User: One serine on a strand of the target touches three consecutive or nearby CDR3 residues of this nanobody. The target is a DUF1433 domain-containing protein from the Bacillus cereus group.

Target sequence: MTIIIIFFIGWCKNENNKEEEIINKAKEETIQYFKKTEGIDVTITDHEFGPKDFQTISISGYVTNDKTKEFTASVQYANNYHIGSISTTKNLELKN

Starting nanobody: EVQLVESGGGLVQAGGSLRLSCVASGINIKNGLLAWYRQPPGNERDWVATIVEGSTYYADSVKGRFTVSRDNAKNTLYLQMNSLEPEDTATYYCWDFNFDIWGQGTLVTVSS

Modelled complex:
């Protein structure tokens, strides 16, 4: 009882840390992408893991100081956090 | 208001062609992942085609017959369907992956 329960609790903790690490890296990569590619500062508002086979996480946010300009980016966390696609509100036009 | 609206469906004879349109309002689809799905009567919704990062991808059942494209100036996704078969009969849906938004669908009926 003791050893198995302790090991299981540690295993569950590692799972949460892994997901939190992916979330944080995806958020940072999204911020860096908008800054480097579009010259835009963004504020992140939400994240959502995609279907497990896709190994993607959706990162949502808005242009800092203009909450009407929203986006959702798909981040491929098993592919060096490549930004695979972005949808934006009509009033947010990306240069690329 | 954010929406996707499909059009261009109808009744067509086997071997015929149709072009479906999906007009996006309130969102910009230029850099998005856009897809067509279809739901045959009494069946599950099936993937048809995807366009993302300048590349197109197709289900095996439609490869060589269907072409997905987008016109950024019109904010519109297209599905060109050639050599239609009765088994292509379905309601066709447009999907924006990033915002997870679906259109209402447009019915395509292919008669033998």

How do they fit together?

Advisor: These structures and binding effects are model predictions, so experiments might show something different. Numbering runs sequentially along each chain, not by an antibody scheme.

That serine is target S87, contacted by binder D96, N98 and F99. In CDR1, binder G26 and N28 form backbone-to-backbone hydrogen bonds with target K90 and T88 respectively, as N31 and G32 do with target I86. In CDR2, binder E53 hydrogen-bonds to target H82.

User: With the mutation F97S, would the binder hold the target more firmly?

Advisor: No, less firmly, the model predicts. In CDR3, F97 rests against target S74, while serine makes no lasting contact, probably because it is too short.

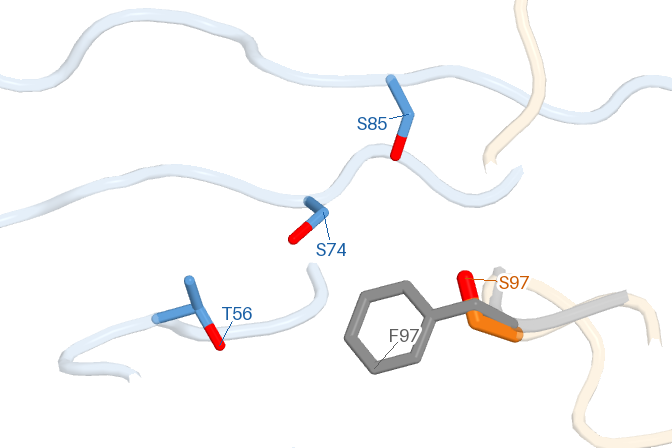
F97S near target T56, S74 and S85, with the old side chain gray, the new one orange and target residues blue. Dashes in these pictures mark polar contacts in a single prediction; the text goes by what most predictions agree on, which may be fewer bonds.

User: Is binding diminished in the N98P variant?

Advisor: Yes, predicted binding is diminished. Binder N98 hydrogen-bonds to target S85 and S87 and to the backbone of T72 and S85. Proline still lies against these residues but cannot donate hydrogen bonds, which may explain the loss in this sequence.

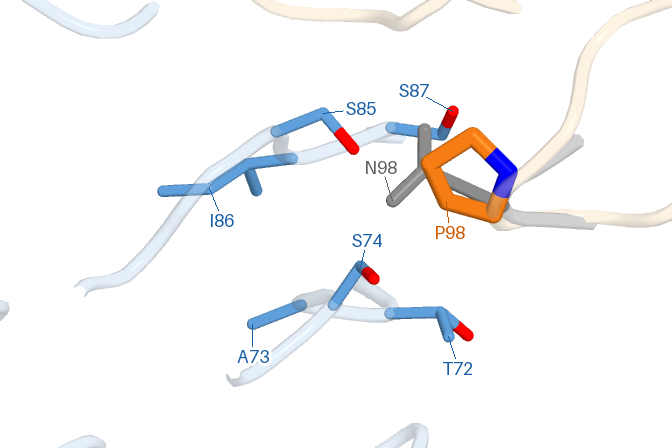
N98P beside target T72, S85 and S87.

User: Might the L33N variant bind more poorly?

Advisor: Yes, much poorer binding is expected, with no reliable placement on the target. L33 in CDR1 only grazes target S85, so its contacts do not explain so large a loss.

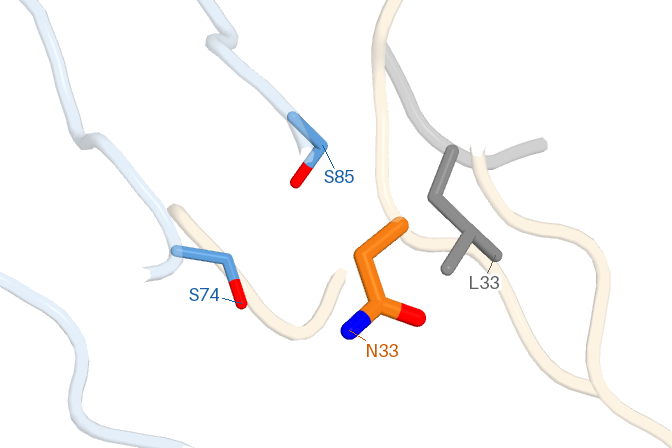
L33N near target S74 and S85.

User: Suppose G32R and V52M are introduced together. What happens to binding?

Advisor: It is predicted to weaken sharply, and the binding mode becomes uncertain. Binder G32 pairs with the backbone of target I86, and V52 in CDR2 brushes target G84 and S85. Longer side chains may crowd this close approach, though neither mutation is isolated.

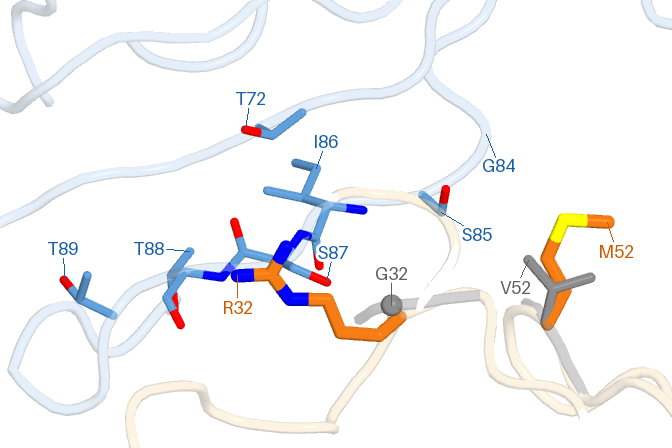
G32R and V52M laid onto the parent's pose, near target G84, S85 and I86.

User: Would N98Y give a firmer hold?

Advisor: No, a far looser one is predicted, without a dependable pose. The binder's small asparagine nestles among target T72, S85, I86 and S87, where a tyrosine ring probably lacks room.

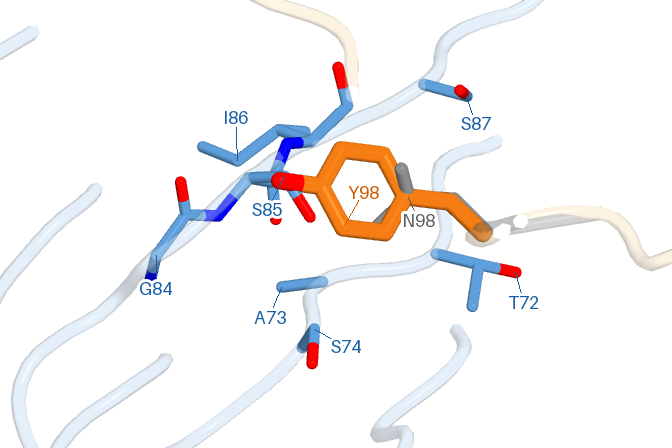
N98Y laid onto the parent's pose, near target T72, S85 and S87.

User: Is binding diminished with L33Y plus N98P?

Advisor: Yes, greatly, in the prediction, and no convincing complex forms. Proline removes the side chain that bonds to target S85 and S87. Since N98P alone costs less, replacing leucine with tyrosine near target S85 seems to add to the damage in this combination.

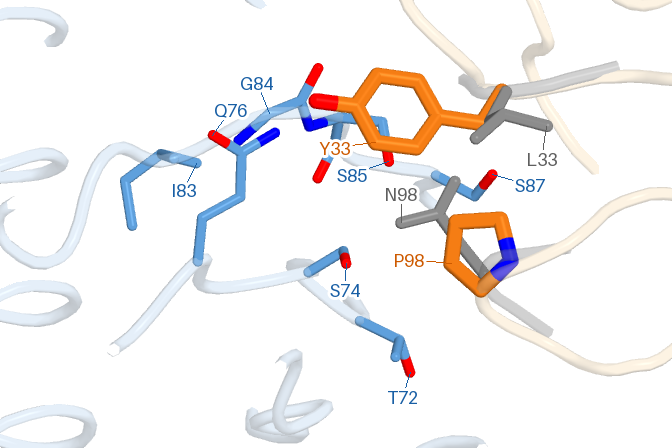
L33Y and N98P laid onto the parent's pose, near target T72, S74 and S85.

User: Might L33Y with F97Y bind more poorly?

Advisor: No, it is expected to bind better, and it becomes the parent sequence, the base for further mutations. Both tyrosines lean on target F54, replacing contacts with target S85 and S74, and Y97 hydrogen-bonds to target T56. Aromatic packing and the new bond may outweigh binder N98 losing its bonds to the target backbone, but neither mutation can take sole credit.

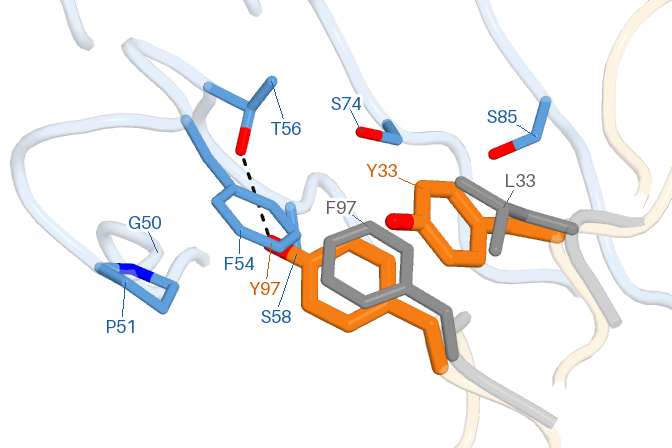
L33Y and F97Y near target F54, T56 and S74.

User: Suppose F99T is introduced. What happens?

Advisor: Predicted binding weakens greatly, leaving no trustworthy pose. The ring of binder F99 lies across target F71, T72, S87 and T88, a patch that the small, polar threonine probably cannot cover.

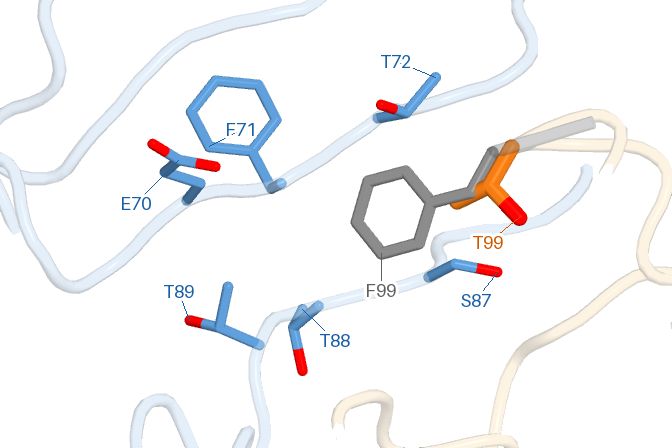
F99T beside target F71, T72, S87 and T88.

User: With I27D and D96Q, would the binder hold on more firmly?

Advisor: No, much less firmly, according to the model. Binder I27 skims target T88 through K90, and aspartate settles against T88. Glutamine at 96 loses the hydrogen bond to target S87 and scarcely reaches S85. The binder shifts: its K30 gains bonds to target S85 and I86, but G26 and N31 lose their backbone pairing, apparently a poor trade.

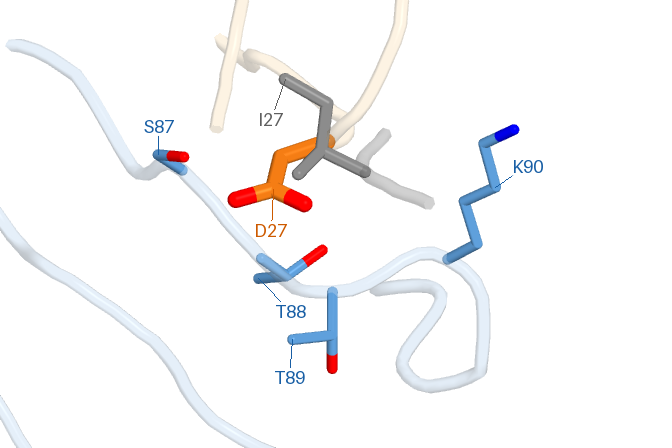
I27D near target T88, T89 and K90.

User: Is binding diminished in the variant with Y97M and F99H?

Advisor: Yes, computed binding falls steeply, and the placement is unreliable. Methionine lacks the ring and hydroxyl that Y97 offers target F54 and T56, while histidine is smaller and more polar than the phenylalanine beside target F71. Either could be responsible.

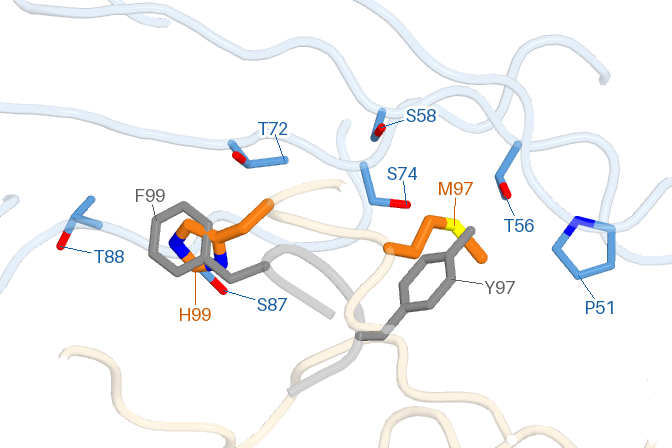
Y97M and F99H near target T56, T72 and S87.

User: Might V52F bind more poorly?

Advisor: Yes, far poorer binding is expected, with no settled pose. Binder V52 only lightly touches target G84 and S85, and a bulky ring may not fit against that strand.

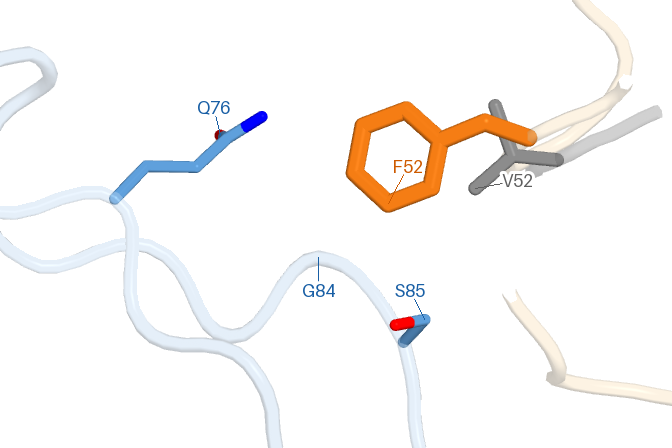
V52F near target Q76, G84 and S85.

User: Suppose Y33L and N98P are introduced. What happens to binding?

Advisor: It is predicted to improve, making this the parent sequence. The restored L33 gives up target F54 for a slight touch on S85. P98 forgoes asparagine's hydrogen bonds but fits against target T72, A73, S74, S85, I86 and S87. Binder Y97 gains packing against target S74, and the backbone of F99 bonds to target S87.

This variant differs from the earlier, unfavorable N98P variant only by tyrosine at 97. Proline's compact, rigid ring therefore seems to suit this surface given a suitable neighbor.

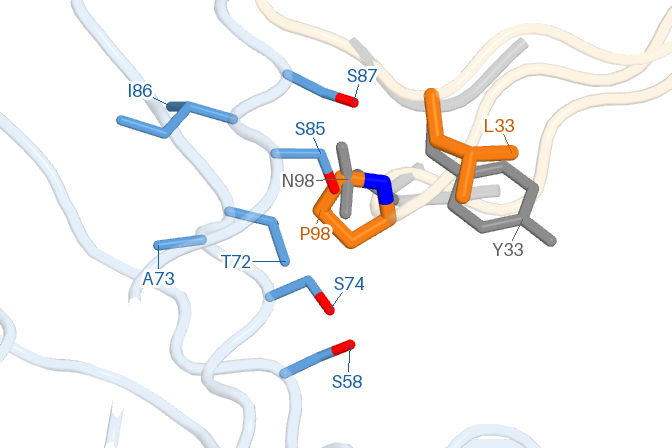
Y33L and N98P near target T72, A73, S74 and S85.

User: Would N28E with F99K tighten the hold?

Advisor: No, the modelled hold is far weaker, and no clear pose emerges. Binder N28 pairs with the backbone of target T88, and F99 covers the patch around target F71. A flexible, charged lysine is probably a poor substitute for that ring, though glutamate may also contribute.

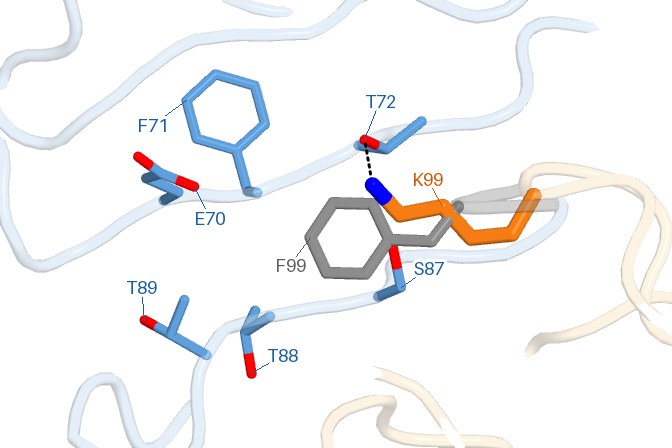
F99K beside target F71, T72, S87 and T88.

User: Is binding diminished by G26P with I27S?

Advisor: Yes, severely, in the model, which cannot place the binder with confidence. Binder G26 pairs with the backbone of target K90, and proline restricts the backbone and lacks an amide hydrogen. Losing the hydrophobic I27, despite its faint target contact, might also unsettle CDR1.

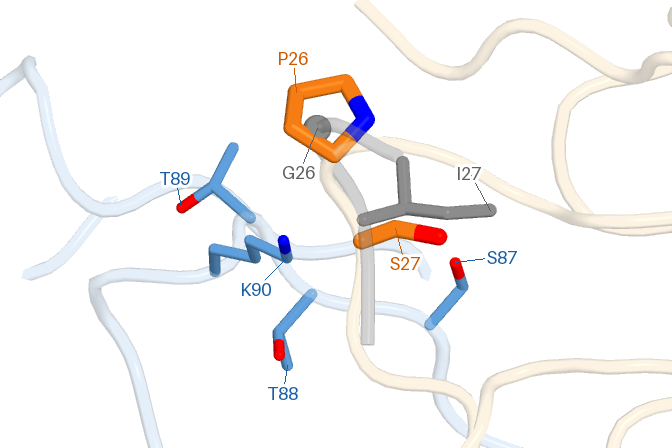
G26P and I27S near target T88, T89 and K90.

User: Might P98L with F99Q bind more poorly?

Advisor: Yes, much poorer binding is expected, without a credible pose. Binder P98 and F99 together span the target strands carrying T72 and S87. Exchanging both rings for flexible side chains plausibly spoils that fit.

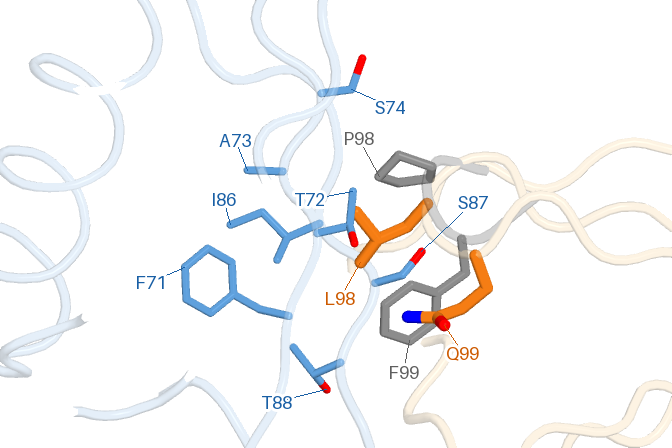
P98L and F99Q laid onto the parent's pose, near target F71, T72 and S87.

User: Suppose the binder carries E53A and D96N. What happens?

Advisor: Binding is predicted to weaken greatly, and the pose is in doubt. Alanine cannot reproduce the hydrogen bond from E53 to target H82, and asparagine removes the charge from the group bonding to target S87. Their separate effects are unknown.

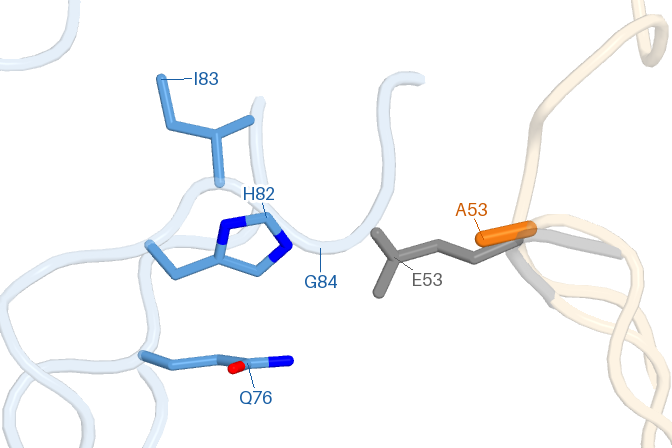
E53A laid onto the parent's pose, near target H82 and G84.

User: With L34N, would the binder hold on more firmly?

Advisor: Yes, more firmly, the model predicts, and this becomes the parent sequence. Neither residue at this CDR1 position keeps steady contact with the target. However, binder N28 gains hydrogen bonds to target T88 and the backbone of T89, and rests against K90. The effect appears indirect, perhaps through a change in how the loop sits.

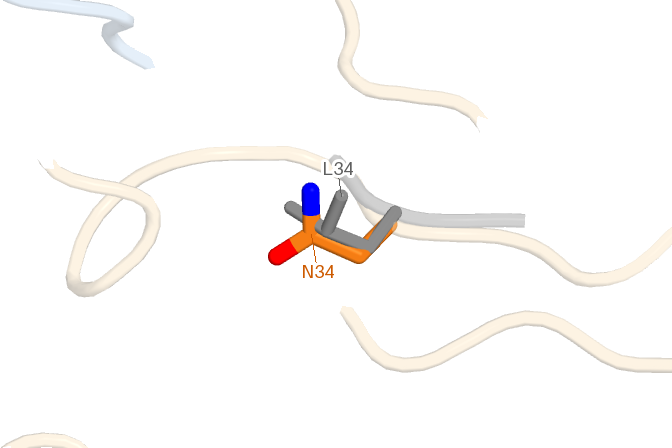
L34N, with no target residue close enough to be drawn.

User: Is binding diminished with I27T and P98T?

Advisor: Yes, predicted binding is greatly diminished, with no well-defined pose. Threonine at 98 may lose the shape that fits proline between target T72 and S87. Binder I27 only skirts target T88 through K90, but its replacement could matter too.

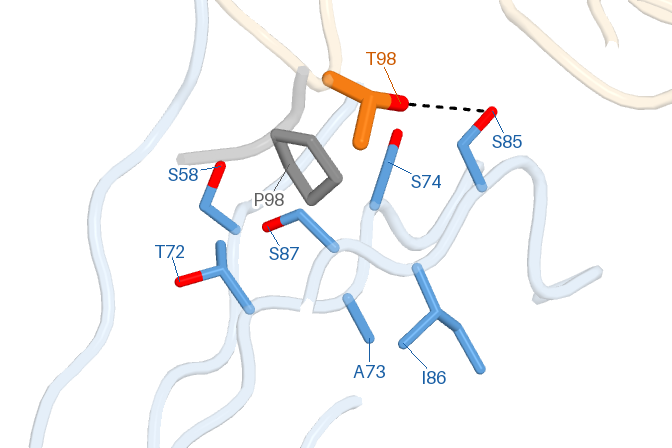
P98T among target T72, A73, S74 and S87.

User: Might L33I with F99I bind more poorly?

Advisor: Yes, far poorer binding is expected, and the placement is uncertain. Both positions stay hydrophobic, which suggests that shape matters. Isoleucine offers no flat ring to target F71, and its branching near the backbone could disturb CDR1 beside target S85.

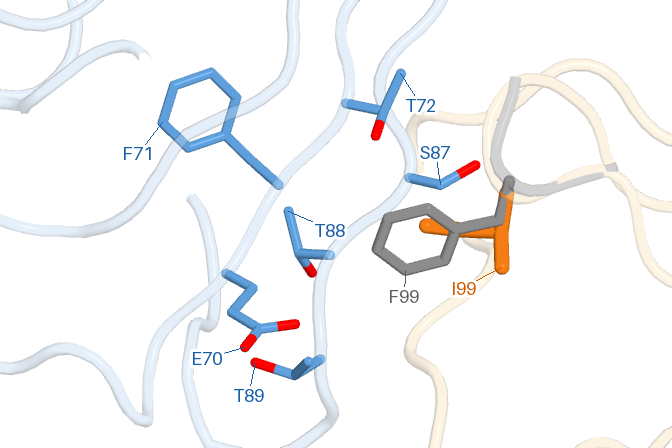
F99I laid onto the parent's pose, near target F71, T72 and T88.

User: Which design comes out best overall?

Advisor: The one carrying L34N, F97Y and N98P, which has a confidently modelled interface and is predicted to bind far better than the start.

Its sequence: EVQLVESGGGLVQAGGSLRLSCVASGINIKNGLNAWYRQPPGNERDWVATIVEGSTYYADSVKGRFTVSRDNAKNTLYLQMNSLEPEDTATYYCWDYPFDIWGQGTLVTVSS

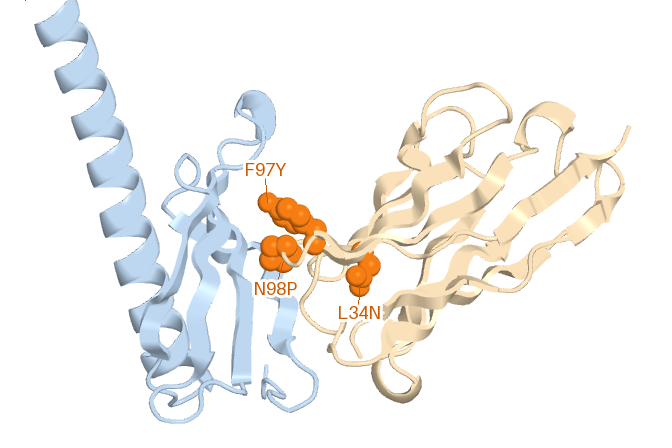
The whole final complex, with the target pale blue, the binder pale orange and side chains that differ from the start as orange spheres.

User: What does this target want from a binder?

Advisor: The predictions favor backbone pairing from CDR1 and close packing from CDR3. Binder G26, N28, N31 and G32 pair with the target between I86 and K90, apparently helped indirectly by asparagine at 34. In CDR3, they favor tyrosine at 97 against target S74, combined with proline at 98 across both strands, and phenylalanine at 99 over target F71, T72, S87 and T88. The acidic binder residues E53 and D96 supply hydrogen bonds to target H82 and S87.

The predictions disfavor serine at binder position 97, a bulky aromatic ring at 52 or 98, and asparagine at 33, where leucine is preferred alongside P98. Every variant replacing binder F99 or I27 also fares much worse, although among those only F99T is tested alone.